# Binder design against a bacterial DUF2283 domain-containing protein

Target sequence: MEIVYSVLQGIKNLLKFPRTQMWLDYDTEADVLYLHFEKEPHTTHSDMRDDGIILDYNEDRLVGITTLEASQR

Starting minibinder: MTEKQKRVKAELEEALRTAKSFQDFENKVFLIFPLVILEEINANPGFKPQNSPEAKKVKGEFFSLVEEVVKEAQ

In silico complex, binder last:
């Protein structure tokens, strides 16, 4: 219940964010999907998942996703 | 509502149920979205994921589901 209330407070920003700040590119040759949420994202660390998804963070905020072998998902 | 939309909605509902904070929820939402785009790419060889009307429609439908899921949980 507390989390839902917190989400309701932030939802307006979330809806604006997808409209203006998402860059999506699919490299057909490499079969890689690139997604980032800022024009010039600043990455403080990255996690590689076992399933070939790379997560880029600025502190605790997800700022980019790279999906390897994208067509096989 | 299509079978794909039902599945995506269920994933968003799970994301809301398990989220530890708004930032955690937002991260989960943005993890789900590229998978939706990948399904469109794989199903439609001519689909252009960047700056196309089709991509904007998929994006709009996805975030409408996000809003719906949050509103239903009130």
């Amino acid at each position: 219940m507390e989390i839902v209330y917190s989400v309701l407070q932030g939802i307006k920003n979330l809806l604006k964010f997808p409209r203006t700040q998402m860059w999506l590119d699919y490299d057909t040759e490499a079969d890689v999907l690139y997604l980032h949420f800022e024009k010039e994202p600043h990455t403080t660390h990255s996690d590689m998942r076992d399933d070939g998804i790379i997560l880029d963070y600025n502190e605790d905020r997800l700022v980019g996703i790279t999906t390897l072998e994208a067509s096989q998902r | 509502m299509t079978e794909k939309q039902k599945r995506v909605k269920a994933e968003l509902e799970e994301a809301l149920r398990t989220a530890k904070s708004f930032q955690d929820f937002e991260n989960k939402v943005f993890l789900i979205f590229p998978l939706v785009i990948l399904e469109e790419i794989n199903a439609n060889p001519g689909f252009k994921p960047q700056n196309s009307p089709e991509a904007k429609k998929v994006k709009g439908e996805f975030f409408s589901l996000v809003e719906e899921v949050v509103k239903e949980a009130q």

Every structure and outcome here came from prediction, not from measurement at the bench.

## K20→R / F22→Y

Entry for K20→R / F22→Y: predicted binding was essentially unchanged from the starting design, which was kept. The binder's R20 only grazed target I3, as lysine had. Y22, in binder helix 2, still lay against target V7 and G10 and added a hydrogen bond to the G10 backbone, without a net benefit.

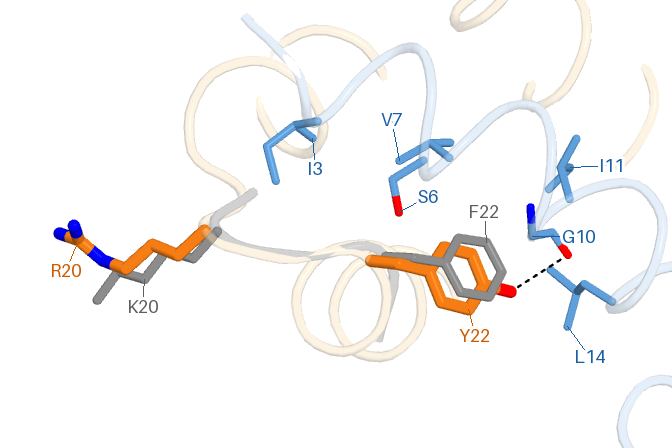
K20→R / F22→Y near target I3, V7 and G10, with old side chains gray, new ones orange and target residues blue. These views use one predicted model apiece and draw its polar contacts as dashes; the text goes by what most predictions agree on, which may be fewer bonds.

## I41→F

The I41→F mutant was predicted to bind about as well as the starting design and was not kept. In helix 2, the ring rested on target Y26 just as isoleucine had, so the extra bulk found no new partner.

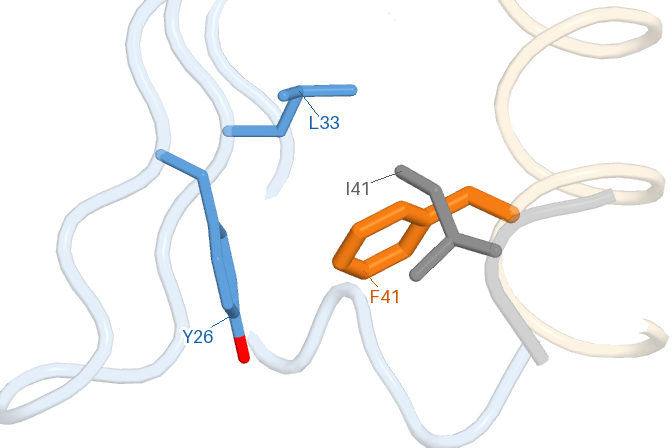
I41→F beside target Y26 and L33.

## K20→P / F25→Y

With K20→P / F25→Y, the target was expected to be held about equally tightly, so the starting design stayed. The binder's loop residue 20 still only brushed target I3. Y25 in helix 2 kept the contact with target V7, and its hydroxyl made no hydrogen bond to the target.

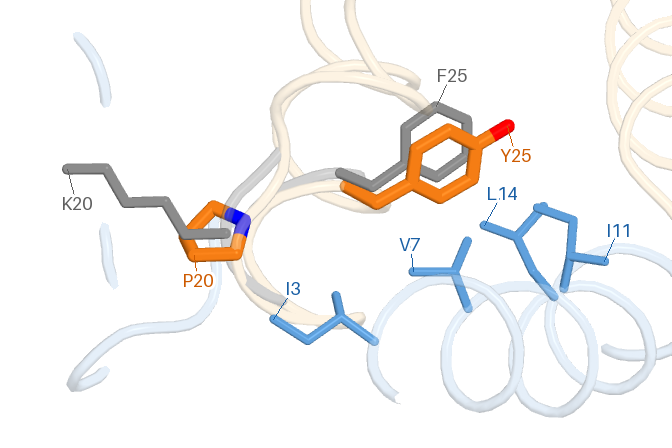
K20→P / F25→Y near target I3, V7 and I11.

## P34→F

Entry for P34→F: a large predicted improvement on the starting design. Proline in helix 2 had reached only target L35 and I65. Phenylalanine kept both and spread across target L33, Y34, I53, T66 and T67, while binder L31 gained target I65. The ring probably filled a largely hydrophobic hollow on the target's strands, and removing a mid-helix proline may also have steadied the binder. This became the best design so far.

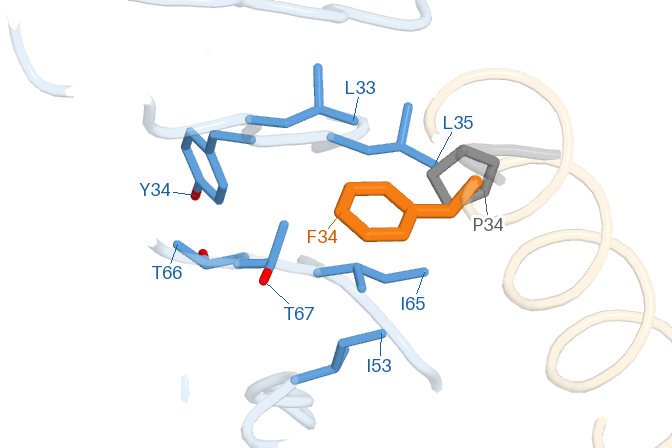
P34→F among target L33, Y34, L35, I53, I65, T66 and T67.

## F30→Y / L31→M

The F30→Y / L31→M mutant was predicted to bind worse than the best design so far and was dropped. Both helix 2 residues gained partners: Y30 added target F17 to L14, M22 and F37, and M31 added target R49 and I53 to I65. The contacts did not explain the loss, though a hydroxyl among nonpolar side chains may have been costly.

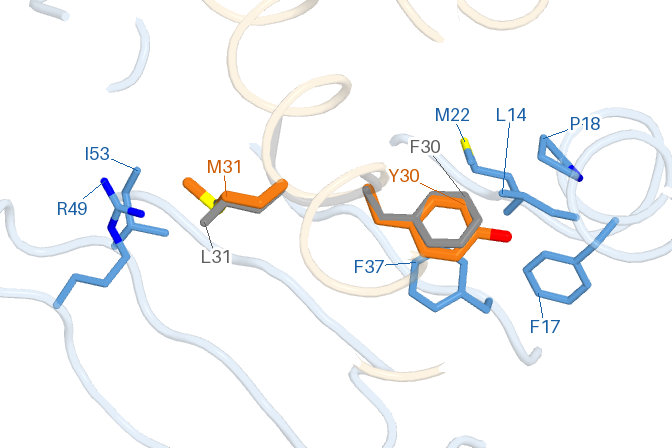
F30→Y / L31→M near target L14, F17, M22, F37, R49 and I53.

## F34→W / P49→N

With F34→W / P49→N, the predicted hold on the target was weaker, and neither edit was kept. W34 reached target L24 and hydrogen-bonded to T67 but lost Y34, I53 and T66. Binder F30, L31 and I37 also lost contacts, as if the larger ring had shifted the helix. In the binder's loop, N49 only skimmed target L24, where proline had rested on L24 and Y26.

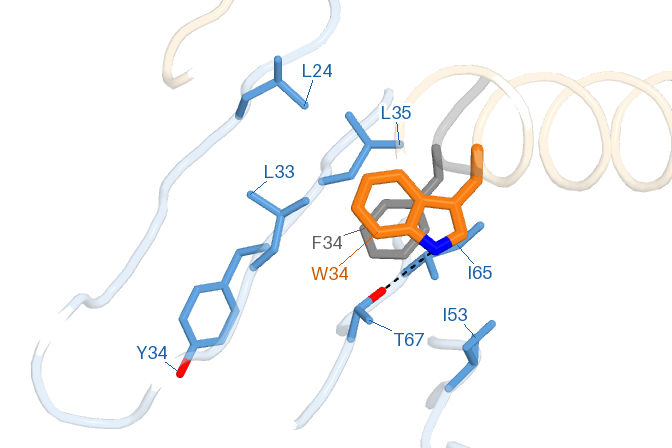
F34→W among target L24, L33, L35, I65 and T67.

## P49→N

Entry for P49→N alone: no real change in predicted binding from the best design so far, and the edit was set aside. Asparagine made no lasting contact with the target, so proline's packing on target L24 and Y26 seemed dispensable. That pointed to W34 as the likelier cause of the previous loss.

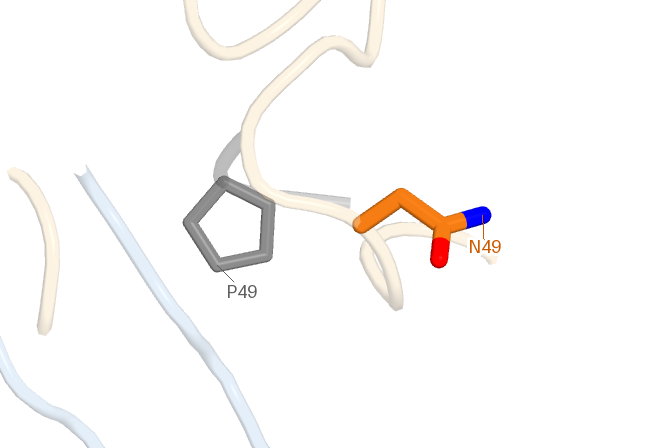
P49→N, with the old binder laid onto the new pose and no target residue close enough to draw.

## I37→V / Q74→W

The I37→V / Q74→W mutant bound worse than the best design so far in the prediction and was discarded. V37 in helix 2 kept target L24 and added L33, while the binder's terminal W74 touched target L8 as glutamine had. These contacts offered no clear reason for the decline.

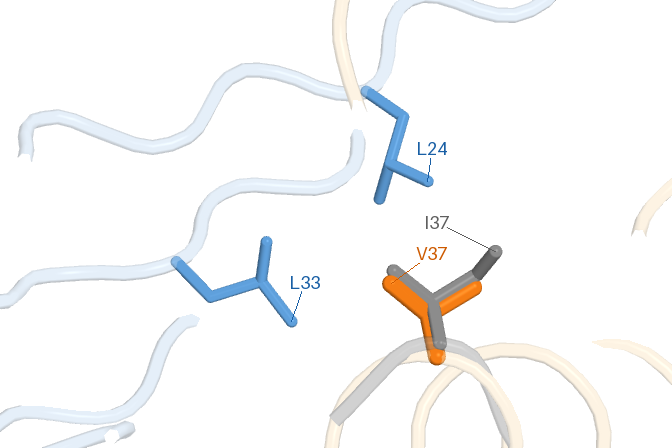
I37→V beside target L24 and L33.

## F34→Q / Q50→L

With F34→Q / Q50→L, the target was expected to be held far more weakly, and the mutant was rejected. No reliable bound arrangement emerged, so new contacts could not be read. The edits removed the ring from the hydrophobic hollow and a loop side chain that had hydrogen-bonded to the target's L24 backbone. Losing the ring plausibly mattered more, but the edits were not separated.

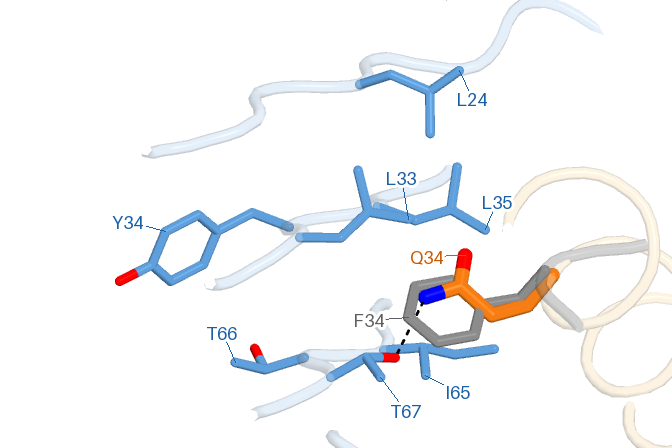
F34→Q near target L33, L35, I65 and T67.

## L16→F / N27→Y

Entry for L16→F / N27→Y: a predicted regression from the best design so far, not carried forward. F16 in helix 1 touched target V7 as leucine had. In helix 2, Y27 traded asparagine's hydrogen bonds to the backbone of target D60 and L62 for one to R49, packing against L55 and L62. Binder Q23 also lost target D60 and R61, suggesting that the small amide suited this spot better.

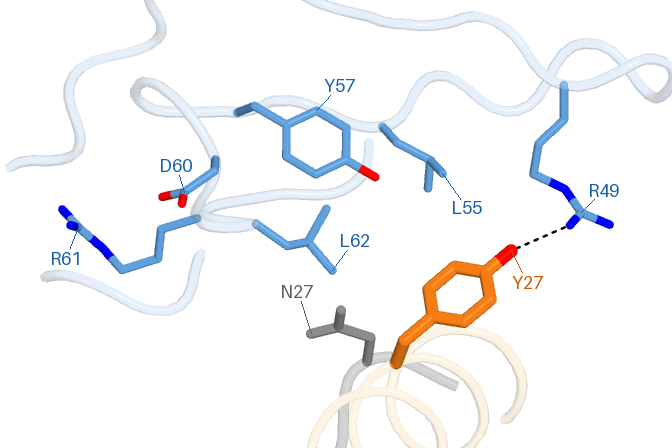
N27→Y near target R49, L55, D60, R61 and L62.

## A19→D / I41→S

The A19→D / I41→S mutant was predicted to bind far worse than the best design so far and was dropped. The binder's loop residue 19 remained at the fringe of target I3. S41 lost isoleucine's packing on target Y26 and L33, and binder F34 lost target I53 and T66. Serine was probably too small and polar for this patch, though the new charge at 19 could have contributed.

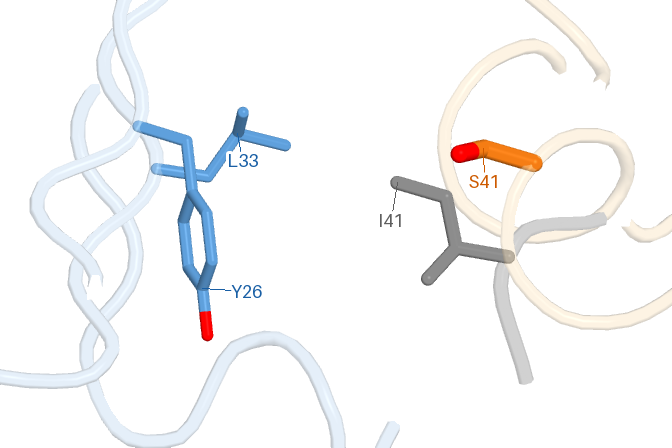
I41→S near target Y26 and L33.

## Q74→M

With Q74→M, the modelled hold on the target was about the same, and the edit was not kept. Methionine lay on target L8 as glutamine had, while binder V70 lost target V7 and L8. A more hydrophobic terminus brought no evident benefit.

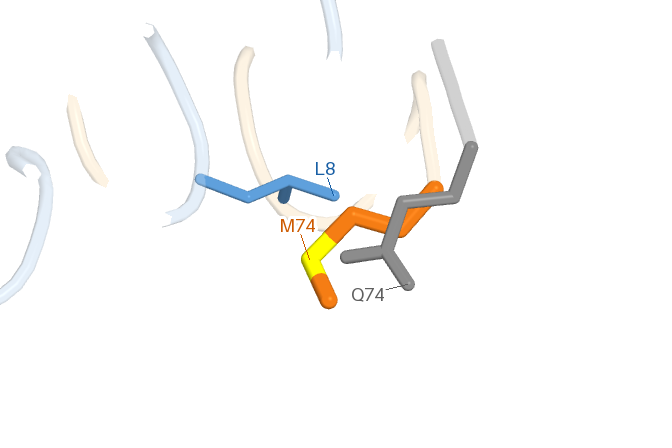
Q74→M beside target L8.

## N42→D / Q50→K

Entry for N42→D / Q50→K: a predicted step down from the best design so far, so both edits were dropped. N42 in helix 2 had hydrogen-bonded to the backbone of target A70 and R73. Aspartate, whose side chain cannot donate such bonds, only grazed target S71. K50 exchanged a hydrogen bond to the target's L24 backbone for a salt bridge with D25, which apparently did not compensate.

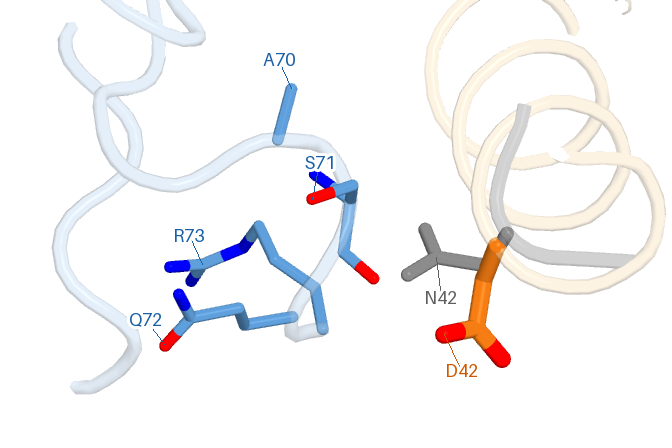
N42→D near target A70, S71 and R73.

## F25→N / E67→K

The F25→N / E67→K mutant was computed to bind about as well as the best design so far and was set aside. N25 kept target V7 and added I11, while K67 in helix 3 stayed on target L15 despite the charge reversal. Neither the ring nor the acid appeared essential.

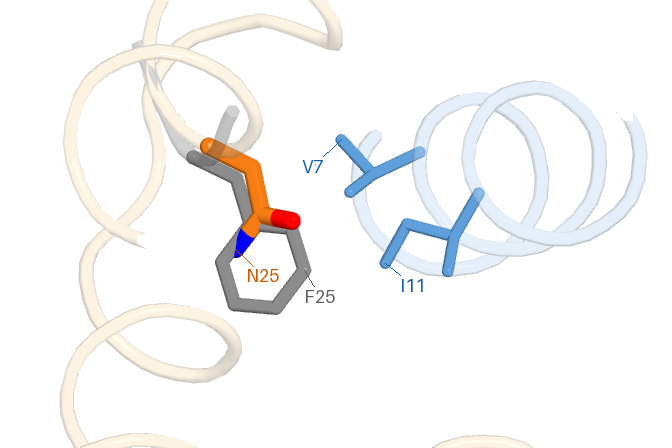
F25→N beside target V7 and I11.

## I41→F / K59→Q

With I41→F / K59→Q, the target was expected to be held more tightly, and this became the best design so far. F41 kept target Y26, gave up L33 and reached A70 and S71. In helix 3, residue 59 moved from target F17 to M22, and binder F63 gained target P18. Since I41→F had been neutral in the starting design, the gain could have come from Q59, from the ring sitting differently alongside F34, or both.

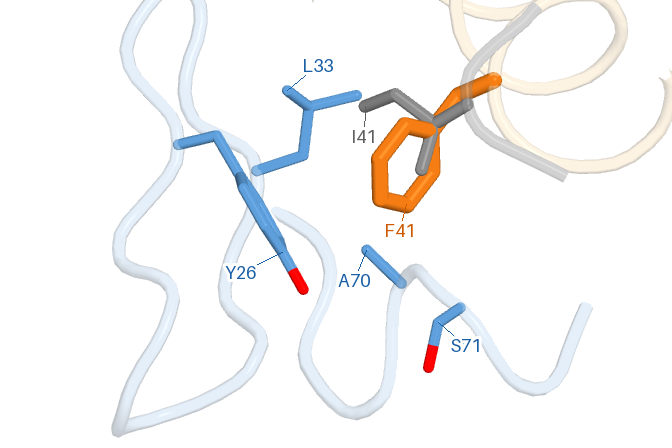
I41→F among target Y26, L33, A70 and S71.

## Q23→I / Q50→K

Entry for Q23→I / Q50→K: predicted binding matched the best design so far, which stayed in place. I23 in helix 2 lay against target D60 and R61 as glutamine had. K50 turned a packing contact with target D25 into a salt bridge, without net gain. Its tolerance here made N42→D the likelier cause of that earlier loss, although the surrounding design differed.

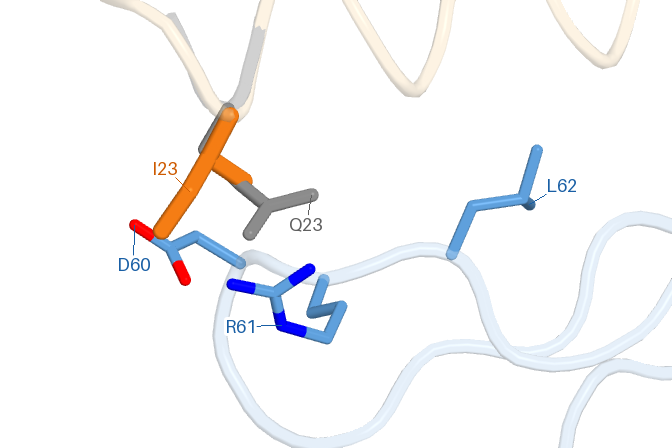
Q23→I near target D60, R61 and L62.

## F30→L / A55→L

The F30→L / A55→L mutant was predicted to bind better than the best design so far, and both edits were kept. L30 retained target F37 but released L14 and M22. In helix 3, L55 reached target M22 and L24, where alanine had made no stable contact. The longer side chain may have covered hydrophobic surface that more than repaid the smaller residue 30, but neither edit was tested alone.

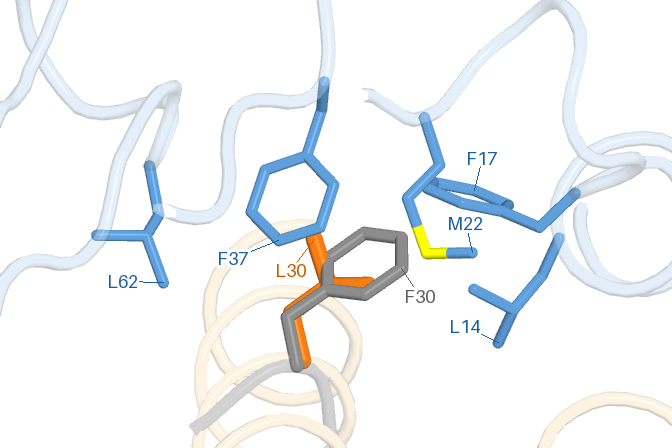
F30→L near target L14, M22 and F37.

## The final design and what the predictions favor

The best design overall carried F30→L / P34→F / I41→F / A55→L / K59→Q. Its modelled interface was confident, and it was predicted to bind far better than the start.

Final sequence: MTEKQKRVKAELEEALRTAKSFQDFENKVLLIFFLVILEEFNANPGFKPQNSPELKKVQGEFFSLVEEVVKEAQ

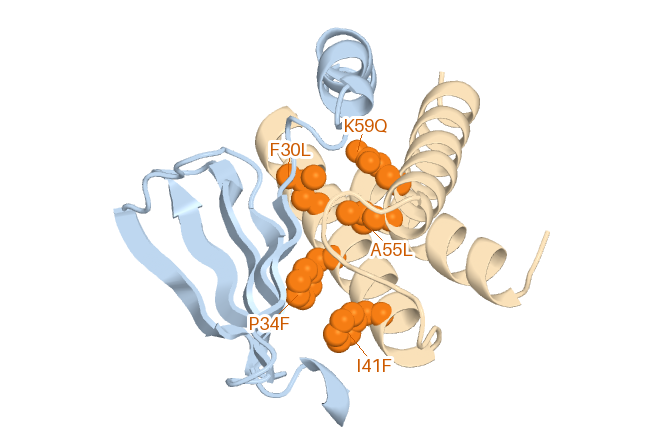
The final complex, with the target pale blue, the binder pale orange and side chains that differ from the start as orange spheres.

Above all, the predictions favored phenylalanine at binder position 34, against target L33, L35, I53, I65 and T67. Proline was much poorer, and mutants carrying tryptophan or glutamine there lost ground. They also favored a sizeable hydrophobic residue at binder 41, against target Y26, and asparagines at 27 and 42 for hydrogen bonds to the target's backbone. Binder L30 on target F37, L55 on M22 and L24, and Q59 near M22 were supported only in paired edits.

Changes at binder positions 20, 22, 23, 25, 49 and 67 were tolerated but brought no gain, and neither did a salt bridge from position 50. The predictions argued against serine at 41 and against replacing either asparagine, again on paired evidence. Extra bulk or contacts alone did not ensure improvement: the target appeared to want well-fitted nonpolar side chains on its strands, flanked by hydrogen bonds to its backbone.